The target is YgaV, a putative helix-turn-helix transcriptional regulator from Bacteroidota; the sequence used here may represent one domain of it.

Target sequence: MGITKTIGFSEEINTMADILKALGHPARLSIMQYLANSPSCICNDLVLELPLAQPTISRHLSELKRVGLIQGQISGKNICYCINPQKWNEVLQHLETITVLVSKNKKC

The starting design is a 69-residue helical minibinder: MSREEEYRLDAQDLATEIMEDAADNGEELTEAAARAKGEDRYSMVKDEDDRKEIIEIFYEVLAERFANQ

Predicted starting complex, target first:
């Protein structure tokens, strides 16, 4: 519903395109890499590790959360963020359907 | 870079993102609708003063963008 297509594409394609568009920003990709390299969910530490103002980081976290790539959980009075492994696996599986096997007689 | 300059860079990036999304979807975007979208995008900014400041800068950016139409 929230990504109902208006240009003739399926809901599955529109959903995946929305997720990939969210990843397609340097700040959001950097946040994902930082979270992937952390041994635990991260609370506000991104402000200290990225060269971005706090409102900028918050905006990008909100976008990643909107598409489901990260999830927040409450830790005391703070919200901690970590990658959503189910959503990440959905992205990987979709990308694998596009994988082009190397052919010995490649045409292009 | 000053805080105001940093916020303006972010506000420019957001304005571009909002306007490109509307164009891609064939949506007519009014300045009022763009303001509402940006307010939502900044809703996770916890510090009230920081949120007010970057939103005001964002409004200035939108006013410039819509004036150039």

The site centres on a target helix carrying Pro55, Thr56, Ser58, Arg59, Ser62 and Glu63. Nearby lie the basic Lys21 and Arg28, and strands bearing Ile74, Ile79 and Tyr81. All structures and outcomes below are computed predictions, with no experimental testing behind them.

## Mutant 1: L14A

Leu14, in the binder's first helix, rests against the target's Arg59. What happens when L14A trims it to a methyl group?

The edit is predicted to improve binding and is kept. Ala14 still touches Arg59, while the binder's Glu17 and Arg41 escape like charges on the target, Glu63 and Arg28 respectively. That relief may outweigh the loss of Arg41's salt bridge to Glu63.

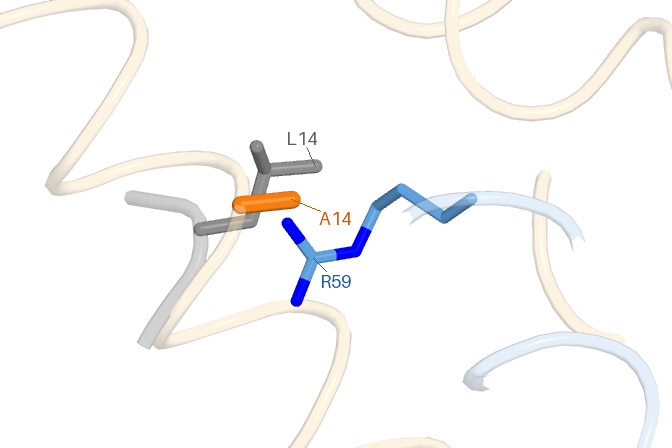
L14A beside the target's Arg59, with the old side chain gray, the new one orange and target residues blue. Only one of the repeated predictions is pictured each time, with dashes for its possible hydrogen bonds; the discussion ignores those that don't recur across predictions.

## Mutant 2: D10E

The binder's Asp10 hydrogen-bonds to the target's Thr56 and forms a salt bridge with Arg59. What does D10E, the same charge on a longer chain, do?

It is predicted to impair binding severely, and Asp10 stays. The binder cannot be placed reliably on the target, so there are no contacts to explain why.

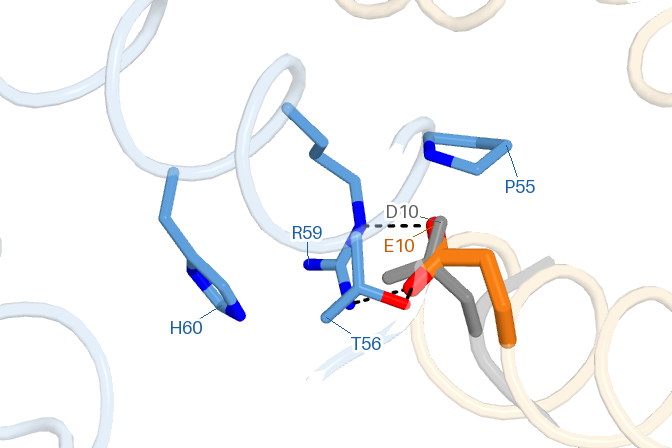
D10E with the target's Pro55, Thr56, Arg59 and His60.

## Mutant 3: D10E/R41I/K46L

While Asp10 holds the target's Thr56 and Arg59, Arg41 in the binder's second helix lies against the similarly charged Arg59, and Lys46 in the following loop grazes the target's Asn44 and Asn78. How does D10E/R41I/K46L fare?

Together the edits are predicted to improve binding, and all three carry forward. Glu10 keeps the aspartate's partners and adds packing against Pro55 and Arg59. Ile41 touches the target's Arg59 and Ser62 and makes backbone hydrogen bonds with Ser58 and Arg59, while Leu46 reaches Ile74, Lys77 and Ile79. Trading positive charges for nonpolar surface probably suits this region, though this comparison cannot credit any single edit.

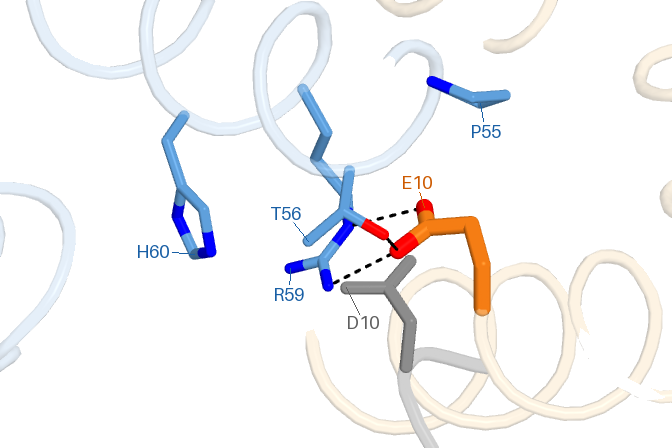
D10E within the triple mutant, with the target's Pro55, Thr56, Arg59 and His60.

## Mutant 4: I54L

Ile54, in the binder's third helix, touches the target's Pro55. Does moving its branch point with I54L matter?

This small change is predicted to impair binding greatly. Leu54 still meets Pro55, but the binder's Tyr42 shifts from that proline to Arg59, and Ile41 loses its backbone hydrogen bonds. Isoleucine's shape may help position the second helix.

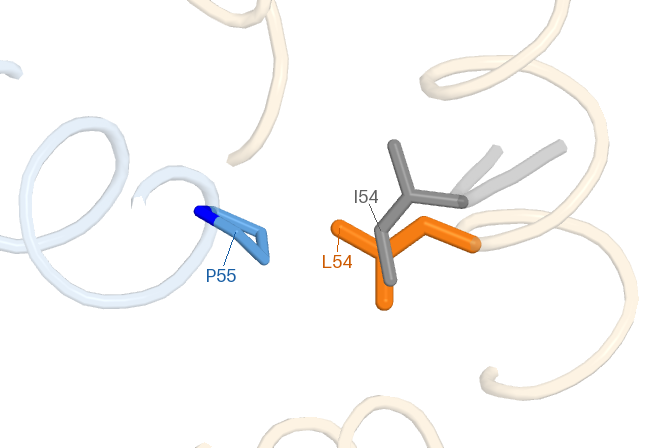
I54L beside the target's Pro55.

## Mutant 5: D13E

Asp13, in the binder's first helix, only skims the target's Arg59. What does the extra reach of D13E bring?

Predicted binding is essentially unchanged, so Asp13 remains. Glu13 forms a salt bridge with Arg59, but the binder's Glu17 loses its bridge to Arg28 and Ala14 leaves Arg59. The gain and losses may cancel.

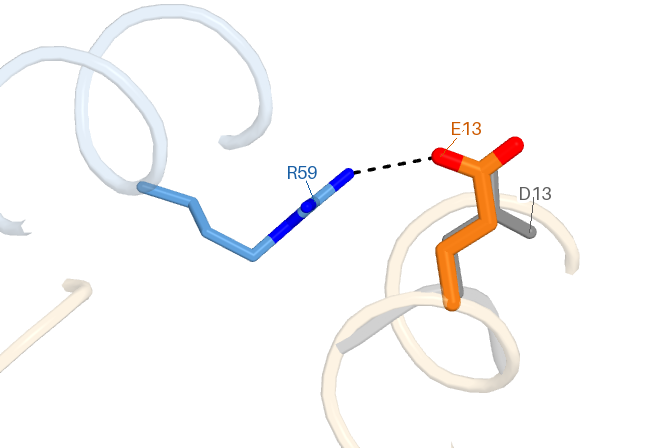
D13E beside the target's Arg59.

## Mutant 6: E10T

The binder's Glu10 engages the target's Pro55, Thr56 and Arg59. How does E10T, a short polar replacement, behave?

Threonine is predicted to impair binding sharply, and no dependable complex emerges. It lacks both glutamate's reach and its charge, and is less at home in a helix, any of which could contribute.

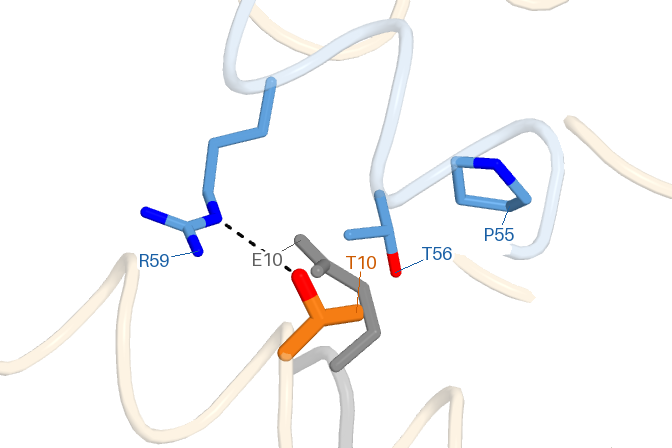
E10T with the target's Pro55, Thr56 and Arg59.

## Mutant 7: S43I

Ser43 ends the binder's second helix, in marginal contact with the target's Ser58 and Ile74. What comes of adding nonpolar bulk with S43I?

Binding is predicted to stay about the same, and the edit is not kept. Ile43 merely brushes Ser58, suggesting that this side chain lies at the edge of the interface.

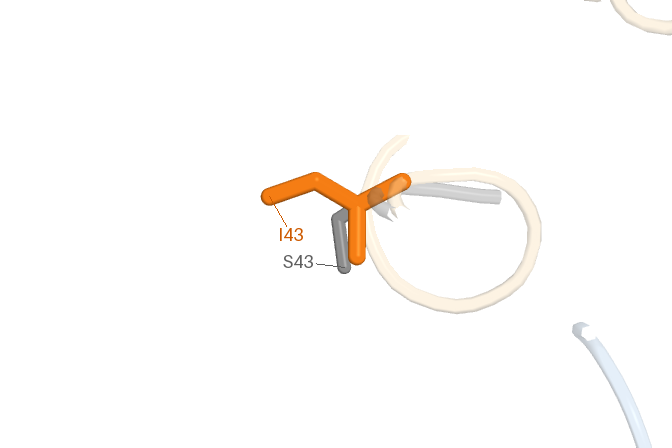
S43I, with no target residue close enough to be drawn.

## Mutant 8: I54V

Back at the binder's Ile54, against the target's Pro55, I54V preserves the branch point but removes a carbon. What follows?

Valine is predicted to impair binding, though less than leucine does. It retains the Pro55 contact, while the binder's Met44 slips off the target's Ile74. Both length and branching seem to count here.

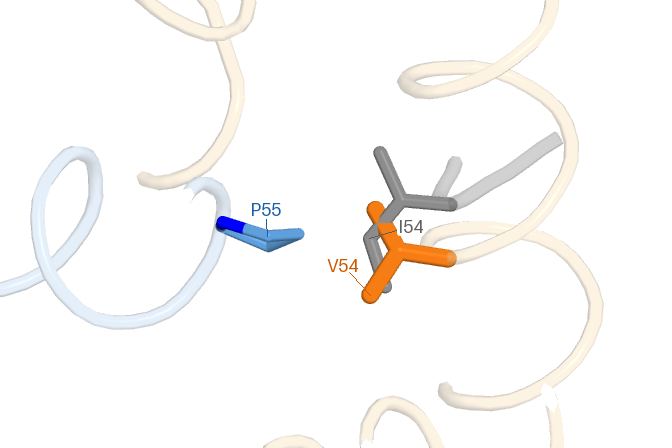
I54V beside the target's Pro55.

## Mutant 9: L46E

The binder's Leu46 lies against the target's Ile74, Lys77 and Ile79. How does this mixed surface receive the acid introduced by L46E?

The edit is predicted to impair binding substantially. Glu46 abandons those partners and only grazes the target's Gln54, with no salt bridge to Lys77. The patch apparently offers nonpolar packing that a carboxylate cannot use.

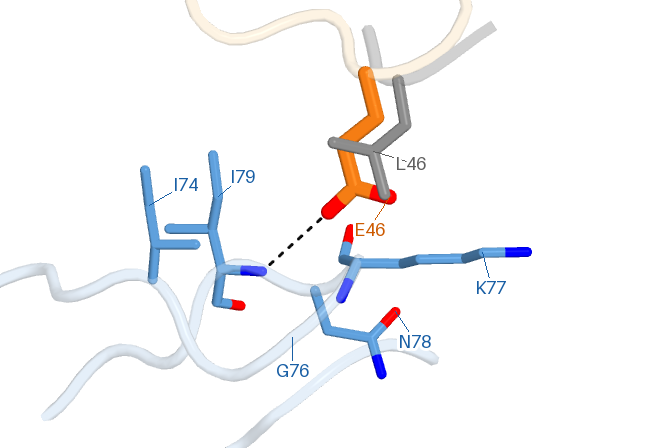
L46E with the target's Ile74, Gly76, Lys77, Asn78 and Ile79.

## Mutant 10: E17K

Glu17, in the binder's first helix, pairs with the target's Arg28 and Arg59 but sits near the acidic Glu63. What if E17K reverses its charge?

The reversal is predicted to impair binding. Lys17 gains a salt bridge to Glu63, but gives up the arginine pairings and approaches the target's Arg66. On balance, this neighbourhood appears to prefer an acid.

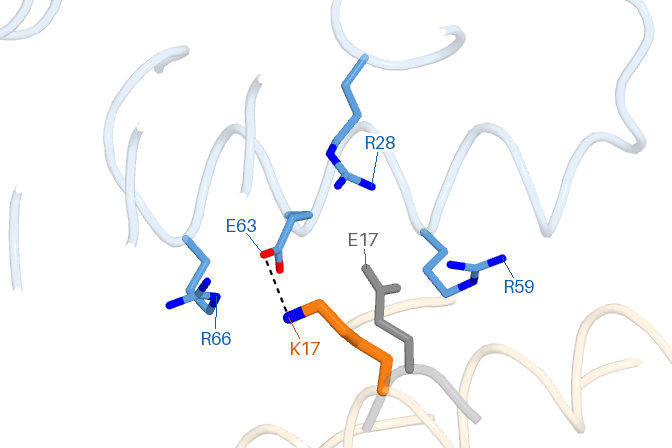
E17K with the target's Arg28, Arg59, Glu63 and Arg66.

## Mutant 11: E10D

The binder's Glu10 spans the target's Pro55, Thr56 and Arg59. With Ile41 and Leu46 in place, what does restoring aspartate through E10D do?

Going back is predicted to impair binding. Asp10 keeps the hydrogen bond and salt bridge but no longer packs against Pro55 or Arg59, and Ile41's backbone hydrogen bonds disappear. Glutamate therefore contributes here, unlike in mutant 2, perhaps because the accompanying edits seat the binder differently.

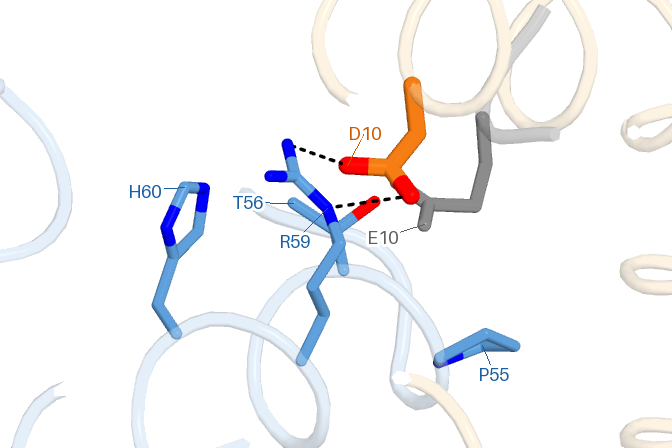
E10D with the target's Pro55, Thr56, Arg59 and His60.

## Mutant 12: L46I

Leu46 connects the binder's loop to the target's Ile74, Lys77 and Ile79. How does its isomer, introduced by L46I, compare?

Isoleucine is predicted to impair binding. It reaches only Ile79, and the binder's Met44 also loses Ile74. Branching closer to the backbone probably covers the patch less well, despite similar hydrophobicity.

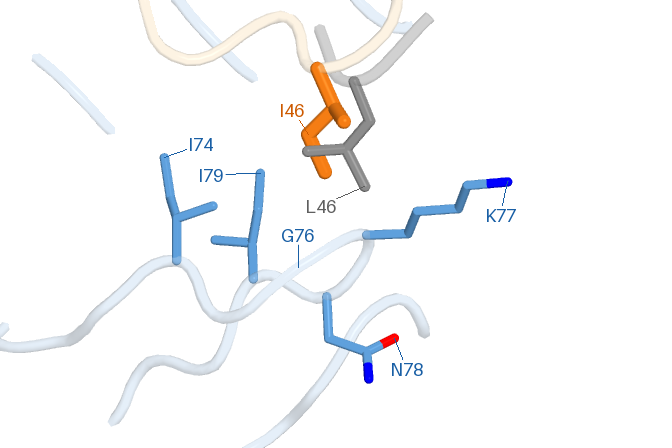
L46I with the target's Ile74, Gly76, Lys77, Asn78 and Ile79.

## Mutant 13: Y7P

Tyr7, in the binder's first helix, leans on the target's Pro55. What is the effect of Y7P?

Proline is predicted to impair binding heavily. It makes no lasting target contact, and the neighbouring Glu6 loses the target's Ala53. Besides removing the aromatic ring, the edit may distort the helix, since proline cannot donate a backbone hydrogen bond.

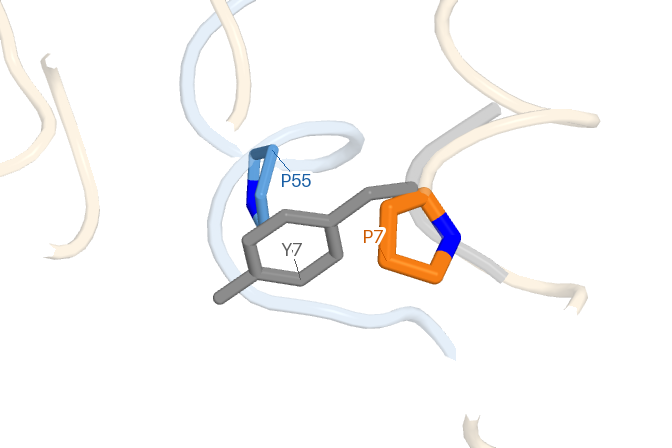
Y7P beside the target's Pro55.

## Mutant 14: E17Q/N25Y/Y42I

The binder's Glu17 pairs with the target's Arg28 and Arg59, Asn25 further along the helix skims Gly2, Ile3 and Thr6, and Tyr42 touches Pro55. What happens with E17Q/N25Y/Y42I?

The combination is predicted to impair binding severely, leaving the binder's placement uncertain. Lost charge pairing, added bulk or poorer packing could each be responsible; their effects cannot be separated.

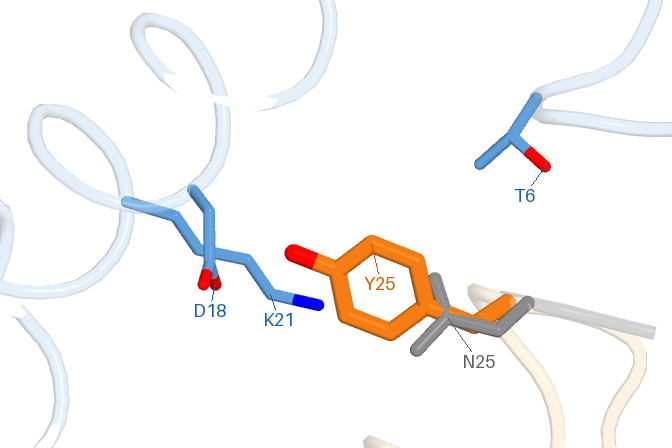
N25Y, with the mutant overlaid on the earlier design's pose, near the target's Thr6, Asp18 and Lys21.

## Mutant 15: D21N

Asp21, in the binder's first helix, forms a salt bridge with the target's Lys21 while lying close to its Glu63. What does neutralizing it with D21N do?

The amide is predicted to improve binding, making this the best design so far. Asn21 hydrogen-bonds to both Lys21 and Glu63, and the binder's Asp13 regains a salt bridge to Arg59. Able to donate and accept hydrogen bonds, asparagine probably suits a spot between opposite charges.

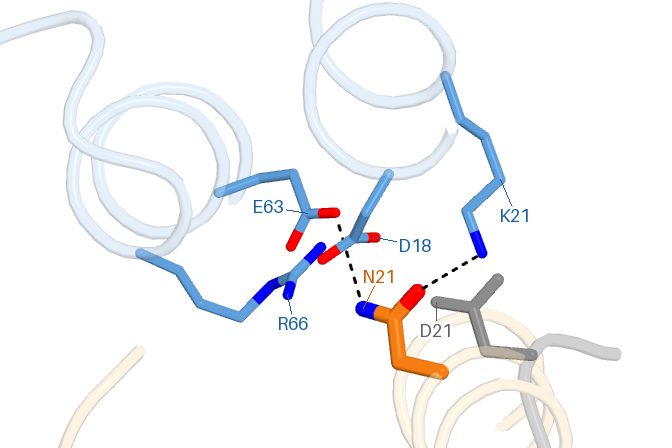
D21N with the target's Asp18, Lys21, Glu63 and Arg66.

## Mutant 16: E10D

The binder's Glu10 still contacts the target's Pro55, Thr56 and Arg59. How does E10D play out alongside Asn21?

Here it is predicted to impair binding greatly. Asp10 holds Thr56 and Arg59 but misses Pro55, while the binder's Asn21 and Ile41 lose hydrogen bonds to Glu63 and Ser58 respectively. The shorter chain may shift the wider interface.

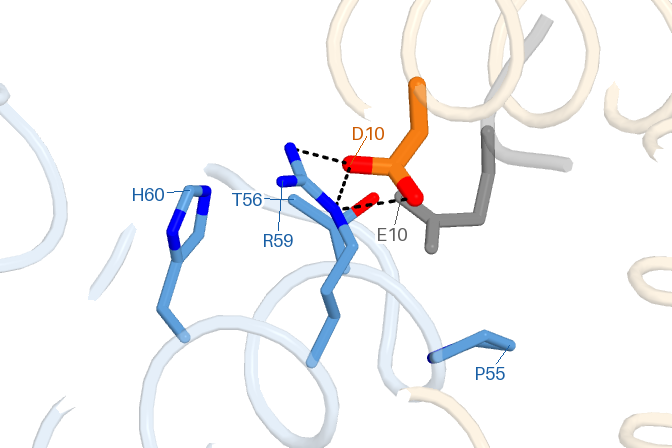
E10D in the Asn21 design, with the target's Pro55, Thr56, Arg59 and His60.

## Mutant 17: N21K

The binder's Asn21 links the target's Lys21 and Glu63. What if N21K puts a positive charge there?

Lysine is predicted to impair binding. It forms a salt bridge with Glu63 but loses the bond to the target's Lys21 and comes near Arg66. Either charge at this position seems to meet some repulsion.

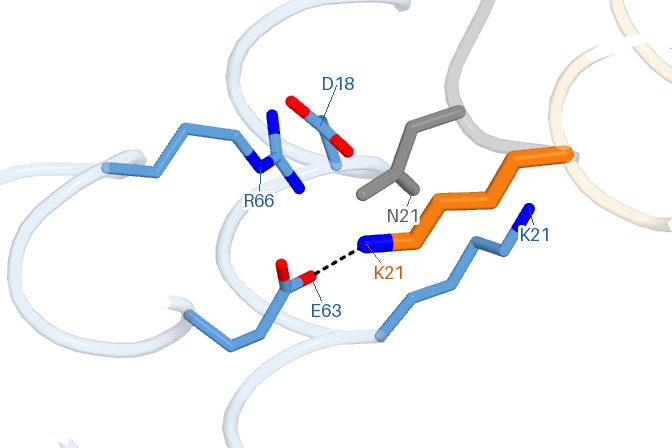
N21K with the target's Asp18, Lys21, Glu63 and Arg66.

## Mutant 18: E10L

The binder's Glu10 combines packing against the target's Pro55 with polar bonds to Thr56 and Arg59. How does the nonpolar edit E10L fare?

It is predicted to impair binding, though less than aspartate does in the same design. Leu10 touches only Pro55, while the binder's Asp40, Ile41 and Ser43 gain hydrogen bonds to the target. These and the retained packing may soften the loss.

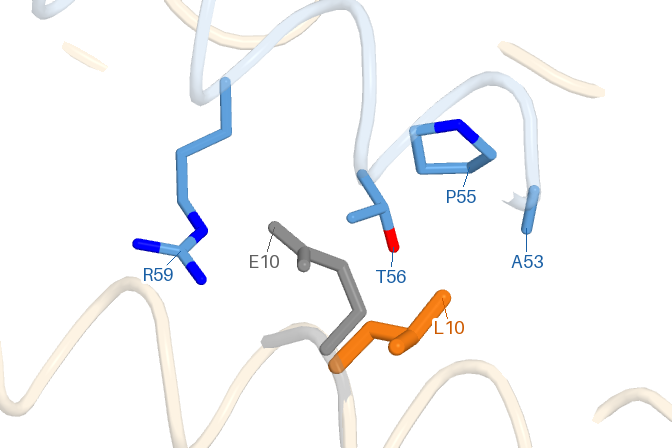
E10L with the target's Ala53, Pro55, Thr56 and Arg59.

## Mutant 19: A23W/E27W/M44Y

Ala23 in the binder's first helix grazes the target's Thr4. In the binder's loops, Glu27 has no stable partner, and Met44 nestles among the target's Ser58, Leu61, Ile79 and Tyr81. What do the aromatic rings of A23W/E27W/M44Y do?

They are predicted to impair binding drastically, and no trustworthy arrangement results. Tyrosine may fit poorly where flexible methionine sits, but the tryptophans could equally be the cause.

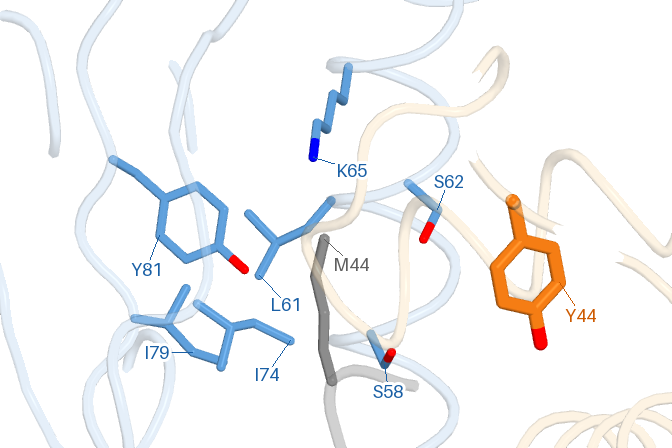
M44Y, with the mutant overlaid on the earlier design's pose, among target residues including Ser58, Leu61, Ile79 and Tyr81.

## What the target wants

The best design overall is mutant 15, which carries D10E/L14A/D21N/R41I/K46L and is predicted to bind far better than the start, with a confidently modelled interface.

Final sequence: MSREEEYRLEAQDAATEIMENAADNGEELTEAAARAKGEDIYSMVLDEDDRKEIIEIFYEVLAERFANQ

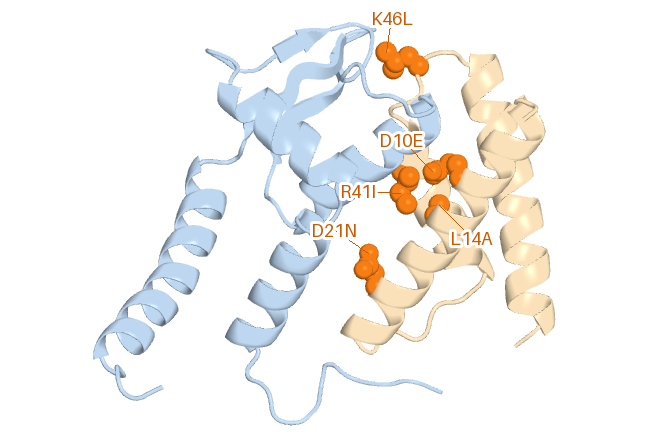
The final complex, with the target pale blue, the binder pale orange and side chains that differ from the start as orange spheres.

The predictions favor an acidic first helix facing the target's basic residues: the binder's Glu10, Asp13 and Glu17 around Arg59, Glu17 also reaching Arg28, and Asp24 meeting Lys21. Position 10 does best with glutamate's length and charge together, provided Ile41 and Leu46 accompany it. Alanine is preferred to leucine at 14, and a neutral amide suits position 21, between the target's Lys21 and Glu63.

They also favor closely fitted nonpolar side chains. The binder's Tyr7, Tyr42, Val45 and Ile54 gather around the target's Pro55, Ile41 lies against Arg59 and Ser62, and Met44 and Leu46 cover Ile79. Even isomers differ, with isoleucine preferred at 54 and leucine at 46.

In the binder, the predictions argue against lysine at 17 or 21, glutamate at 46, proline at 7 and threonine at 10. A new salt bridge alone is no assurance of better predicted binding, because nearby charges and displaced contacts appear to count too.